Biochemist: The target is dihydroneopterin aldolase from Gammaproteobacteria.

Target sequence: MTKTAITSLQIRQLELRVHLGWPDIERQHEQTVLLDADIFFPAPPKACTTDHLDDTLCYSALINALREYLQTRKFHLIEHLTHEIYQLIRSHLPVKSHLTVRVTKHPEIQGLTGGIQFSYSDD

Starting minibinder: GLLANSPEEEALISSPEFQAATRAMEAIPDDDDSPESRARMREYFRQMRRLFALRQRRQAQQQ

The two are predicted to dock like this:
């Protein structure tokens, strides 16, 4: 018998160019944020055995959709940005999956070396 | 080869709660997004996160 597998797809430290910030001047210029996403599946995707792209998430298409979505939008708060990214990723996933999204920005604050991160997750 | 489960992992996988959550998840139609299905999915992924945490801790202890 095979052991119980835990399968996930992780986006790790994807750089996204966004217009984000409460002050107008910060928001008018692009800044780089980092996206991390953890996607868990209840059973191994078919691609694990078929080696076929149609049997798994096309992460290239997802990343392209993210960049297009963000290109023309402006955000005041990292919480809203993270929620909108979550919604877009969620819309590309099967219903039977668990998604956690984390977005990190690096404001210029003395001593804050790891940045500010907001996380949004399925229950 | 594949690593065997630890005693703690076996206890979790064999627990009534884990097995019931697994059966409930398997019974959900693939596109069913009802509140009832979401509650079953939530419990299933809670159990899977518990298992994942045990495996992560064991892996860290082996290094």
């Amino acid at each position: 018998m095979t052991k119980t597998a835990i399968t996930s797809l992780q986006i790790r430290q994807l750089e996204l160019r966004v217009h984000l910030g409460w002050p107008d001047i910060e928001r008018q210029h692009e800044q780089t944020v980092l996206l991390d996403a953890d996607i868990f599946f209840p059973a191994p995707p078919k691609a694990c055995t078929t080696d076929h792209l149609d049997d798994t998430l096309c992460y290239s298409a997802l990343i392209n959709a993210l960049r297009e979505y963000l290109q023309t939008r402006k955000f005041h708060l990292i919480e809203h940005l993270t929620h909108e990214i979550y919604q877009l990723i969620r819309s590309h996933l099967p219903v039977k999956s668990h998604l956690t999204v984390r977005v990190t920005k690096h404001p210029e604050i003395q001593g804050l070396t790891g940045g500010i991160q907001f996380s949004y997750s399925d229950d | 080869g594949l690593l065997a489960n630890s005693p703690e992992e076996e206890a979790l996988i064999s627990s009534p709660e884990f097995q019931a959550a697994t059966r409930a998840m398997e019974a959900i139609p693939d596109d069913d997004d009802s509140p009832e299905s979401r509650a079953r999915m939530r419990e299933y992924f809670r159990q899977m996160r518990r298992l994942f945490a045990l495996r992560q801790r064991r892996q860290a202890q082996q290094q």

Structural biologist: All the structures and binding outcomes here are computed predictions, and none has been measured.

Biochemist: The first candidate carries L2A, I28N, M48V and L54A. What do the original residues touch?

Structural biologist: Binder Leu2 grazes target Lys3, Ile28 lies against target Lys96 with a backbone hydrogen bond, and Met48 rests on target Ile6. Leu54 has no lasting contact. The set is expected to hurt, so the starting design remains the current lead. The candidate cannot be placed reliably, which leaves lost hydrophobic contact as only a possible reason.

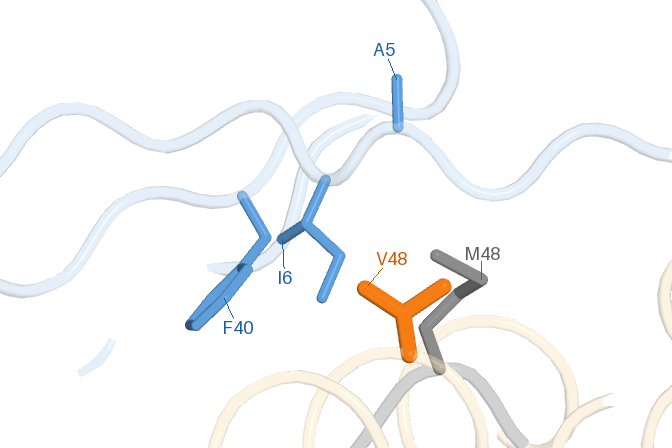
M48V near target Ala5, Ile6 and Phe40, with the old side chain gray, the new one orange and target residues blue. In every panel, a dashed line is a polar contact in that particular model; the text counts only contacts that most of the models share.

Biochemist: What about R42N, F52M and R55S, all in helix 3?

Structural biologist: Binder Arg42 forms a salt bridge with target Asp123. Phe52 and Arg55 touch target Ile6, and Arg55 also hydrogen-bonds to the backbone of target Thr4. Predicted affinity decreases. The new binding position is uncertain, and I cannot single out one replacement.

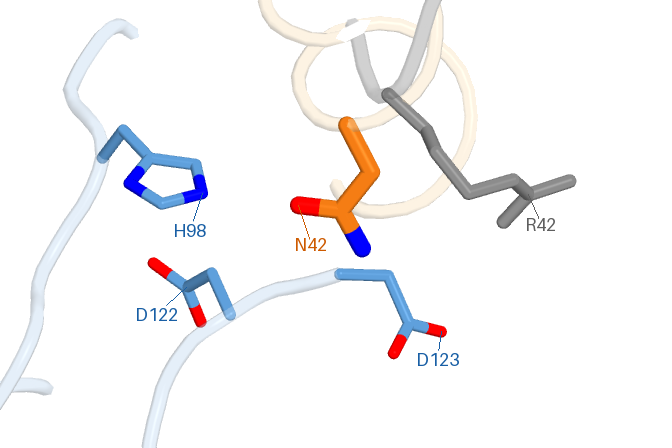
R42N beside target His98, Asp122 and Asp123.

Biochemist: How do I28N, D30G and F45L fare?

Structural biologist: In the binder's loop, Ile28 and Asp30 hold target Lys96, the latter by a salt bridge. Phe45 in helix 3 sits against target Phe40, Ser97 and His98. These replacements are expected to hurt badly. No dependable complex emerges, perhaps because removing the charge and the ring weakens two attachment points at once.

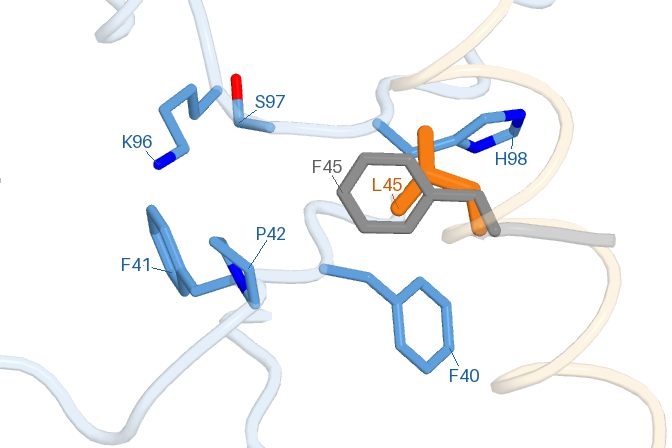
F45L overlaid on the earlier design's pose, near target Phe40, Ser97 and His98.

Biochemist: And P29R alone, in that same loop?

Structural biologist: Binder Pro29 only brushes target Lys96. Predicted affinity is about unchanged, and the replacement is not kept. Arginine makes equally little contact, which may explain the tolerance, although binder Ile13 now reaches target Thr4.

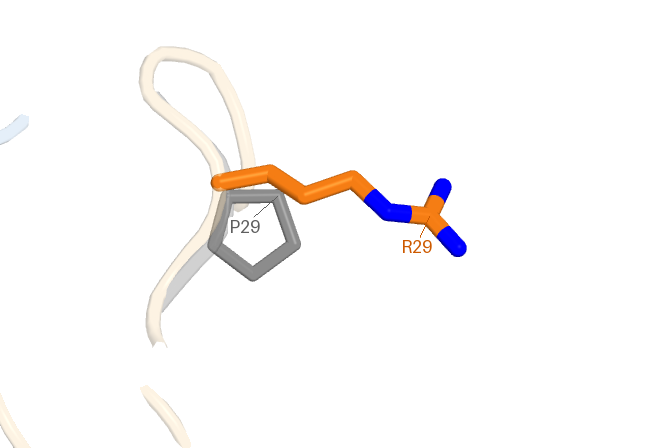
P29R, with no target residue close enough to be drawn.

Biochemist: What happens with L3Y, D30S and L51F?

Structural biologist: Binder Leu3 makes a backbone hydrogen bond with target Lys3, Asp30 pairs with target Lys96, and Leu51 touches target Ile6. The combination is expected to hurt. Its contacts are unresolved. Serine cannot supply the salt bridge, but either new ring could also contribute.

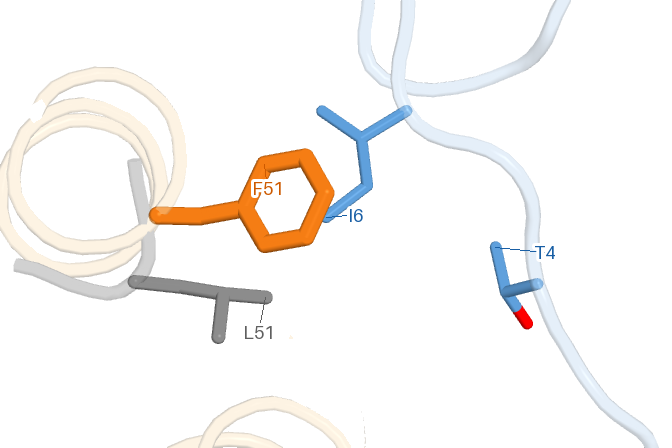
L51F beside target Thr4 and Ile6.

Biochemist: Suppose the replacements are A27R, D30A and D33G.

Structural biologist: Binder Ala27, in helix 2, has no regular partner, while Asp30 pairs with target Lys96 and Asp33 leans on target Val95. Predicted affinity falls sharply, and the binder finds no clear placement. Every candidate lacking Asp30 so far does worse, suggesting that its charge matters, though none changes it alone.

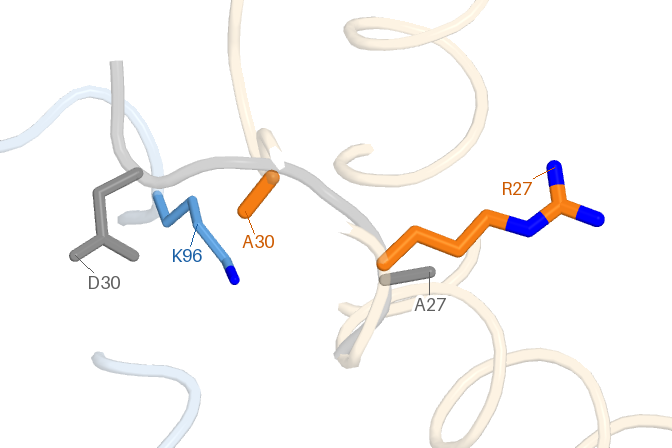
D30A and A27R overlaid on the earlier design's pose, with target Lys96.

Biochemist: What does R49F do?

Structural biologist: Binder Arg49, in helix 3, hydrogen-bonds to target His98. The replacement is expected to help greatly, and this candidate becomes the current lead. Phe49 lies against target Phe40 and His98, and binder Met48 also gains contact with that Phe40. This aromatic patch probably suits a flat, nonpolar ring better than a flexible, charged side chain that is costly to pull out of water.

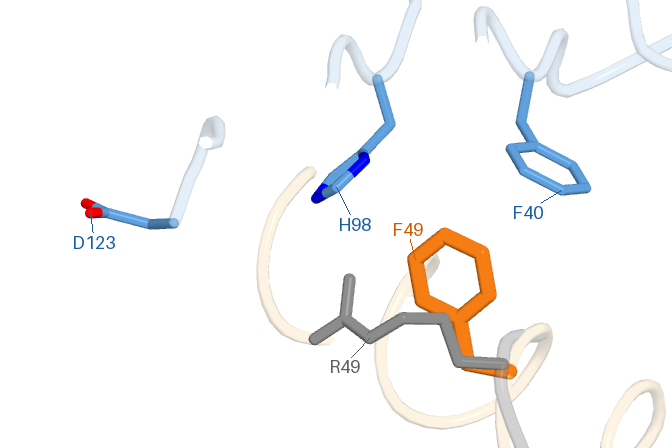
R49F with target Phe40, His98 and Asp123.

Biochemist: On that background, what about Y44D, M48Y, F52L and R55Q?

Structural biologist: Binder Tyr44 rests on target Pro42 and hydrogen-bonds to its backbone. Met48 and Phe52 cover target Ile6 and Phe40, and Arg55 bonds to the backbone of target Thr4. There is a large decrease in predicted affinity.

Asp44 makes no stable contact, Tyr48 touches target Ile6 and Pro42, Leu52 keeps only target Phe40, and Gln55 skims target Lys3 and Thr4. Binder Phe45 gains target Pro42, while binder Asp33 leaves target Val95. Trading the ring at 44 for a short acid plausibly contributes to the loss.

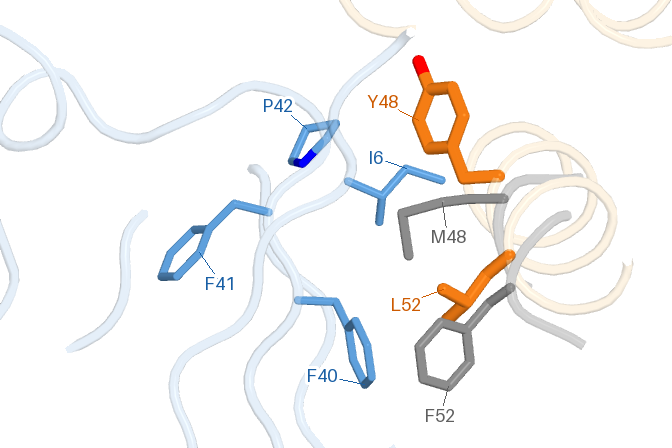
M48Y and F52L near target Ile6, Phe40 and Pro42.

Biochemist: How about F18L, R42H, L51R and F52M?

Structural biologist: Binder Phe18, in helix 2, has no persistent target contact. Arg42 pairs with target Asp123, Leu51 meets target Ile6, and Phe52 meets target Ile6 and Phe40. This set is expected to hurt considerably. Without a trustworthy complex, I can only suggest that charge near Ile6, or altered packing within the binder, is unfavorable.

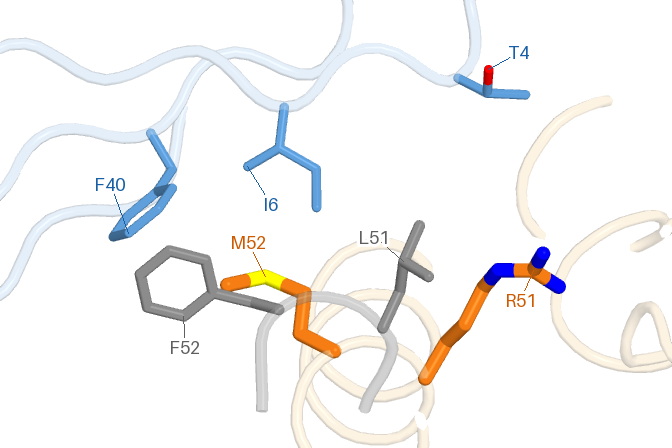
F52M and L51R near target Thr4, Ile6 and Phe40.

Biochemist: And L2R, Q19I and Y44K?

Structural biologist: Binder Leu2 scarcely reaches target Ala5, Gln19 has no consistent partner, and Tyr44 holds target Pro42. Predicted affinity drops steeply, with no reliable bound arrangement. Losing the ring at 44 is again a suspect, since it is the only one of the three with a substantial contact.

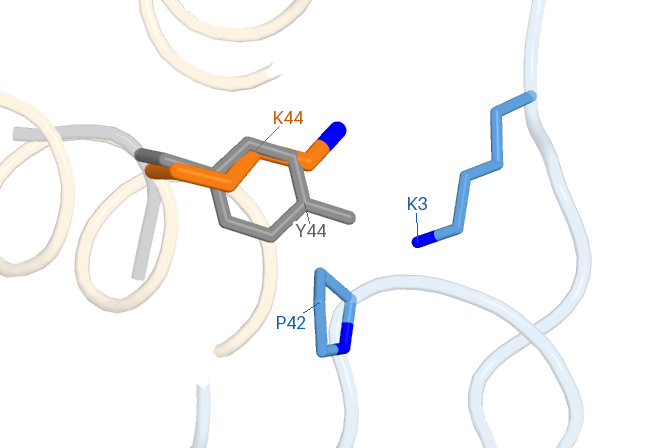
Y44K overlaid on the earlier design's pose, near target Lys3 and Pro42.

Biochemist: What comes of D33M, M41W, R42H and Y44E?

Structural biologist: Binder Asp33 touches target Val95, and Met41 touches target Val95 and Lys96. Arg42 and Tyr44 engage target Asp123 and Pro42, respectively. The replacements are expected to hurt severely. The new contacts are uncertain, but tryptophan may crowd its site, and glutamate is probably a poor substitute for a ring against proline.

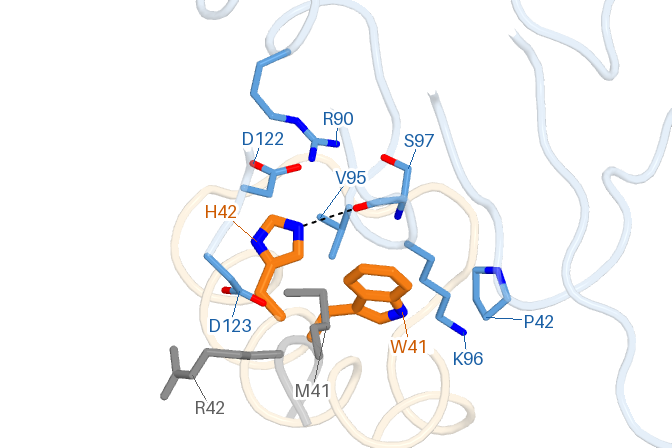
M41W and R42H near target Val95, Lys96 and Asp123.

Biochemist: What does F49A show by itself?

Structural biologist: Binder Phe49 covers target Phe40 and His98. Predicted affinity decreases greatly, so phenylalanine stays. Ala49 keeps no hold on the target. Binder Met48 also loses target Phe40, and binder Asp30 loses its salt bridge to target Lys96. This suggests that the earlier gain comes from adding the ring, beyond merely removing arginine.

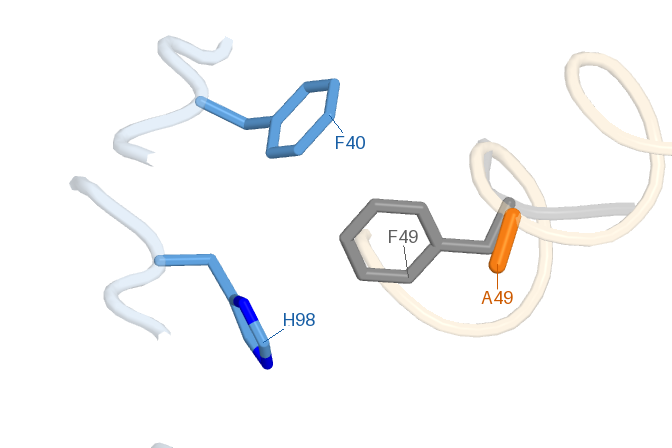
F49A beside target Phe40 and His98.

Biochemist: How does a candidate with M41I, Y44F and F52M compare?

Structural biologist: Binder Met41 meets target Val95 and Lys96, Tyr44 meets target Pro42, and Phe52 meets target Ile6 and Phe40. Predicted affinity increases, and all three replacements join Phe49 in the current lead.

Each new residue keeps those partners, although Phe44 lacks the hydroxyl for the hydrogen bond. Binder Phe45 adds target Phe41 and Pro42, while binder Met48 trades target Phe40 for Pro42. The helix may fit more snugly. No single replacement earns the credit, but the hydrogen bond at 44 looks dispensable here.

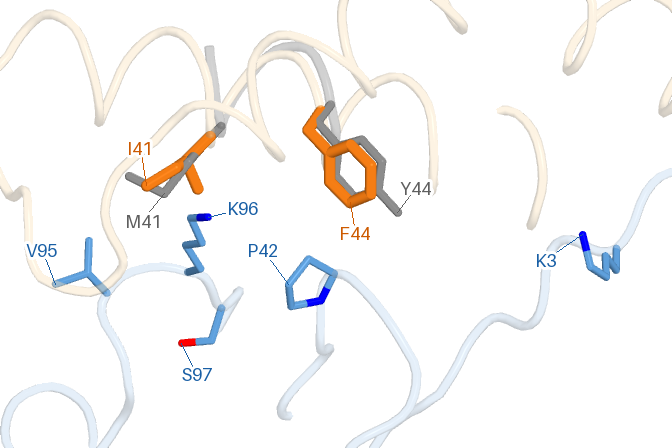
M41I and Y44F near target Pro42, Val95 and Lys96.

Biochemist: What about M25N, in helix 2?

Structural biologist: Binder Met25 lies against target Pro42 and Lys96, with a backbone hydrogen bond to the lysine. The replacement is expected to hurt. Asn25 keeps the bond but loses the packing, probably because a short, polar side chain cannot cover the proline ring and the lysine's hydrocarbon stem.

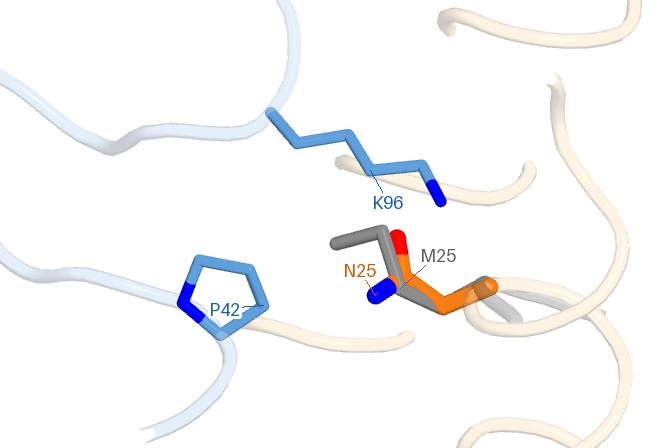
M25N beside target Pro42 and Lys96.

Biochemist: And M48E, in helix 3?

Structural biologist: Binder Met48 now touches target Ile6 and Pro42. Predicted affinity stays about level, so the current lead stands. Glu48 exchanges those contacts for a salt bridge with target Lys3, which binder Ile13 also reaches. The gains and losses may roughly cancel.

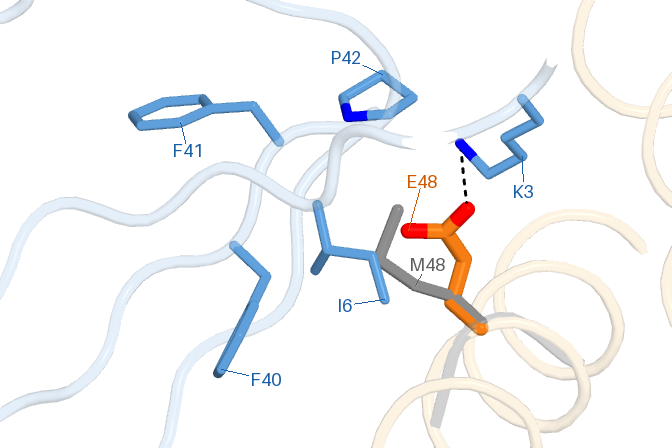
M48E near target Lys3, Ile6 and Pro42.

Biochemist: What follows from I13L, M25E, E26F and F45Y?

Structural biologist: Binder Ile13, in helix 1, touches target Thr4. Met25 meets target Pro42 and Lys96, and Glu26 grazes that lysine. Phe45 nestles among target Phe40, Phe41, Pro42, Ser97 and His98. Predicted affinity is much lower, and no convincing placement emerges. There may be little room for a hydroxyl at 45, and glutamate may share asparagine's drawback at 25, but the effects cannot be separated.

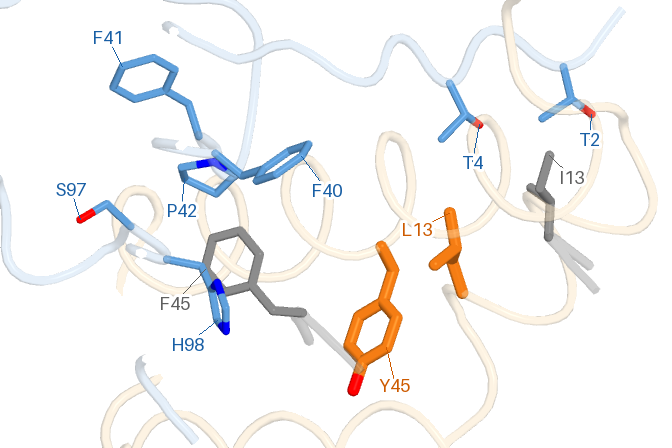
F45Y and I13L overlaid on the earlier design's pose, near target Thr4, Phe40, Pro42 and His98.

Biochemist: How do D31G, M48E and R50K do together?

Structural biologist: Binder Asp31 brushes target Val95, Met48 rests on target Ile6 and Pro42, and Arg50 has no lasting partner. The set is expected to make little difference and is not kept. The binder shifts, with Glu48 pairing with target Lys3 and joining Phe44 against target Ile6. Binder Leu51 and Met52 leave Ile6, and Arg55 loses its bond to target Thr4, apparently an even trade. Gly31 and Lys50 remain peripheral.

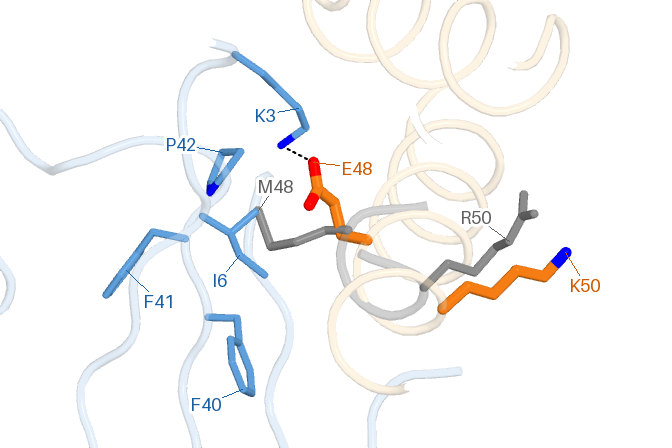
M48E and R50K with target Lys3, Ile6 and Pro42.

Biochemist: And A4E, R42A, M48E and R50K?

Structural biologist: Binder Ala4 and Arg50 have no regular target contact, Arg42 pairs with target Asp123, and Met48 touches target Ile6 and Pro42. This combination is expected to help, and it becomes the current lead.

Ala42 still touches Asp123, without the salt bridge, while Glu4 and Lys50 find no partner. The binder shifts again. Glu48 pairs with target Lys3, binder Phe18 reaches that lysine, and Glu48 and Phe44 meet target Ile6. Binder Leu51 and Met52 leave Ile6, and Met25 leaves target Pro42. Comparison with the previous candidate points to A4E, R42A or keeping Asp31, but the contacts do not explain the gain.

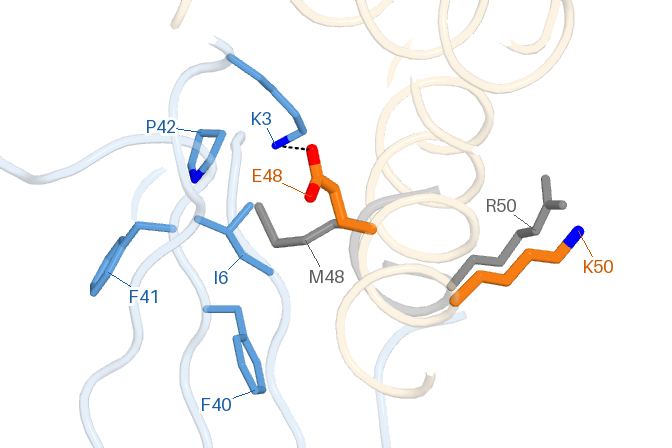
M48E and R50K near target Lys3, Ile6 and Phe40.

Biochemist: What does I28V do in the loop?

Structural biologist: Binder Ile28 lies along target Lys96 and makes a backbone hydrogen bond with it. Predicted affinity is essentially unchanged, so isoleucine stays. Valine preserves both interactions, and binder Met25 regains target Pro42. The extra carbon of isoleucine seems to add little.

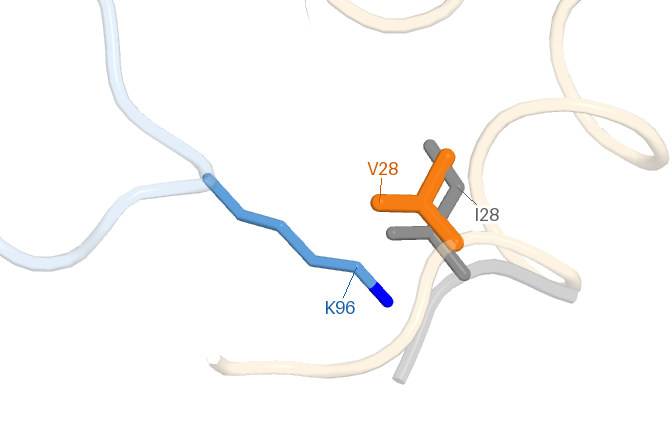
I28V beside target Lys96.

Biochemist: Which design comes out best overall?

Structural biologist: It is the current lead, carrying A4E, M41I, R42A, Y44F, M48E, R49F, R50K and F52M. Its predicted affinity is far above that of the starting design, and its interface is modelled with confidence.

Final sequence: GLLENSPEEEALISSPEFQAATRAMEAIPDDDDSPESRARIAEFFRQEFKLMALRQRRQAQQQ

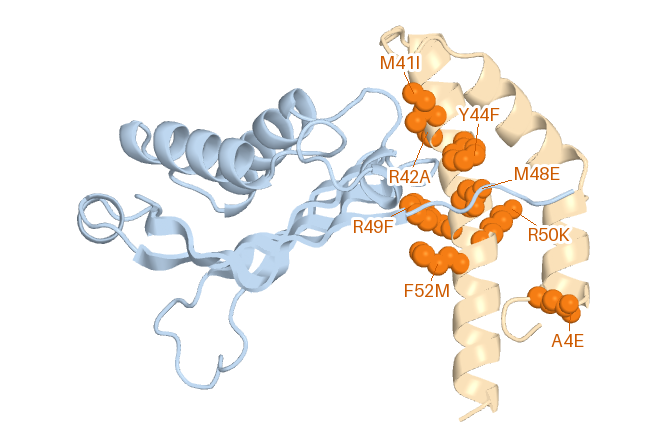
The whole final complex, with the target pale blue, the binder pale orange and side chains that differ from the start as orange spheres.

Biochemist: So what does this target want from a binder?

Structural biologist: The predictions favor an aromatic face on helix 3. The clearest evidence is for binder Phe49 against target Phe40 and His98. Beside it, Phe45 fills the site between target Phe40, Pro42 and His98, and Phe44 covers target Pro42 and Ile6. Nonpolar Ile41 and Met52 flank these rings.

They also favor surrounding target Lys96 with hydrophobic side chains and backbone hydrogen bonds from binder Met25 and Ile28 or Val28, plus the charge of Asp30. Binder Glu48 can pair with target Lys3, though that replacement alone is neutral, and the salt bridge from binder position 42 appears optional.

They argue against alanine or arginine at binder position 49 and a short, polar residue at 25. Charge at 44, replacing Phe45 and removing Asp30 also look unfavorable, though those warnings come only from candidates with several replacements.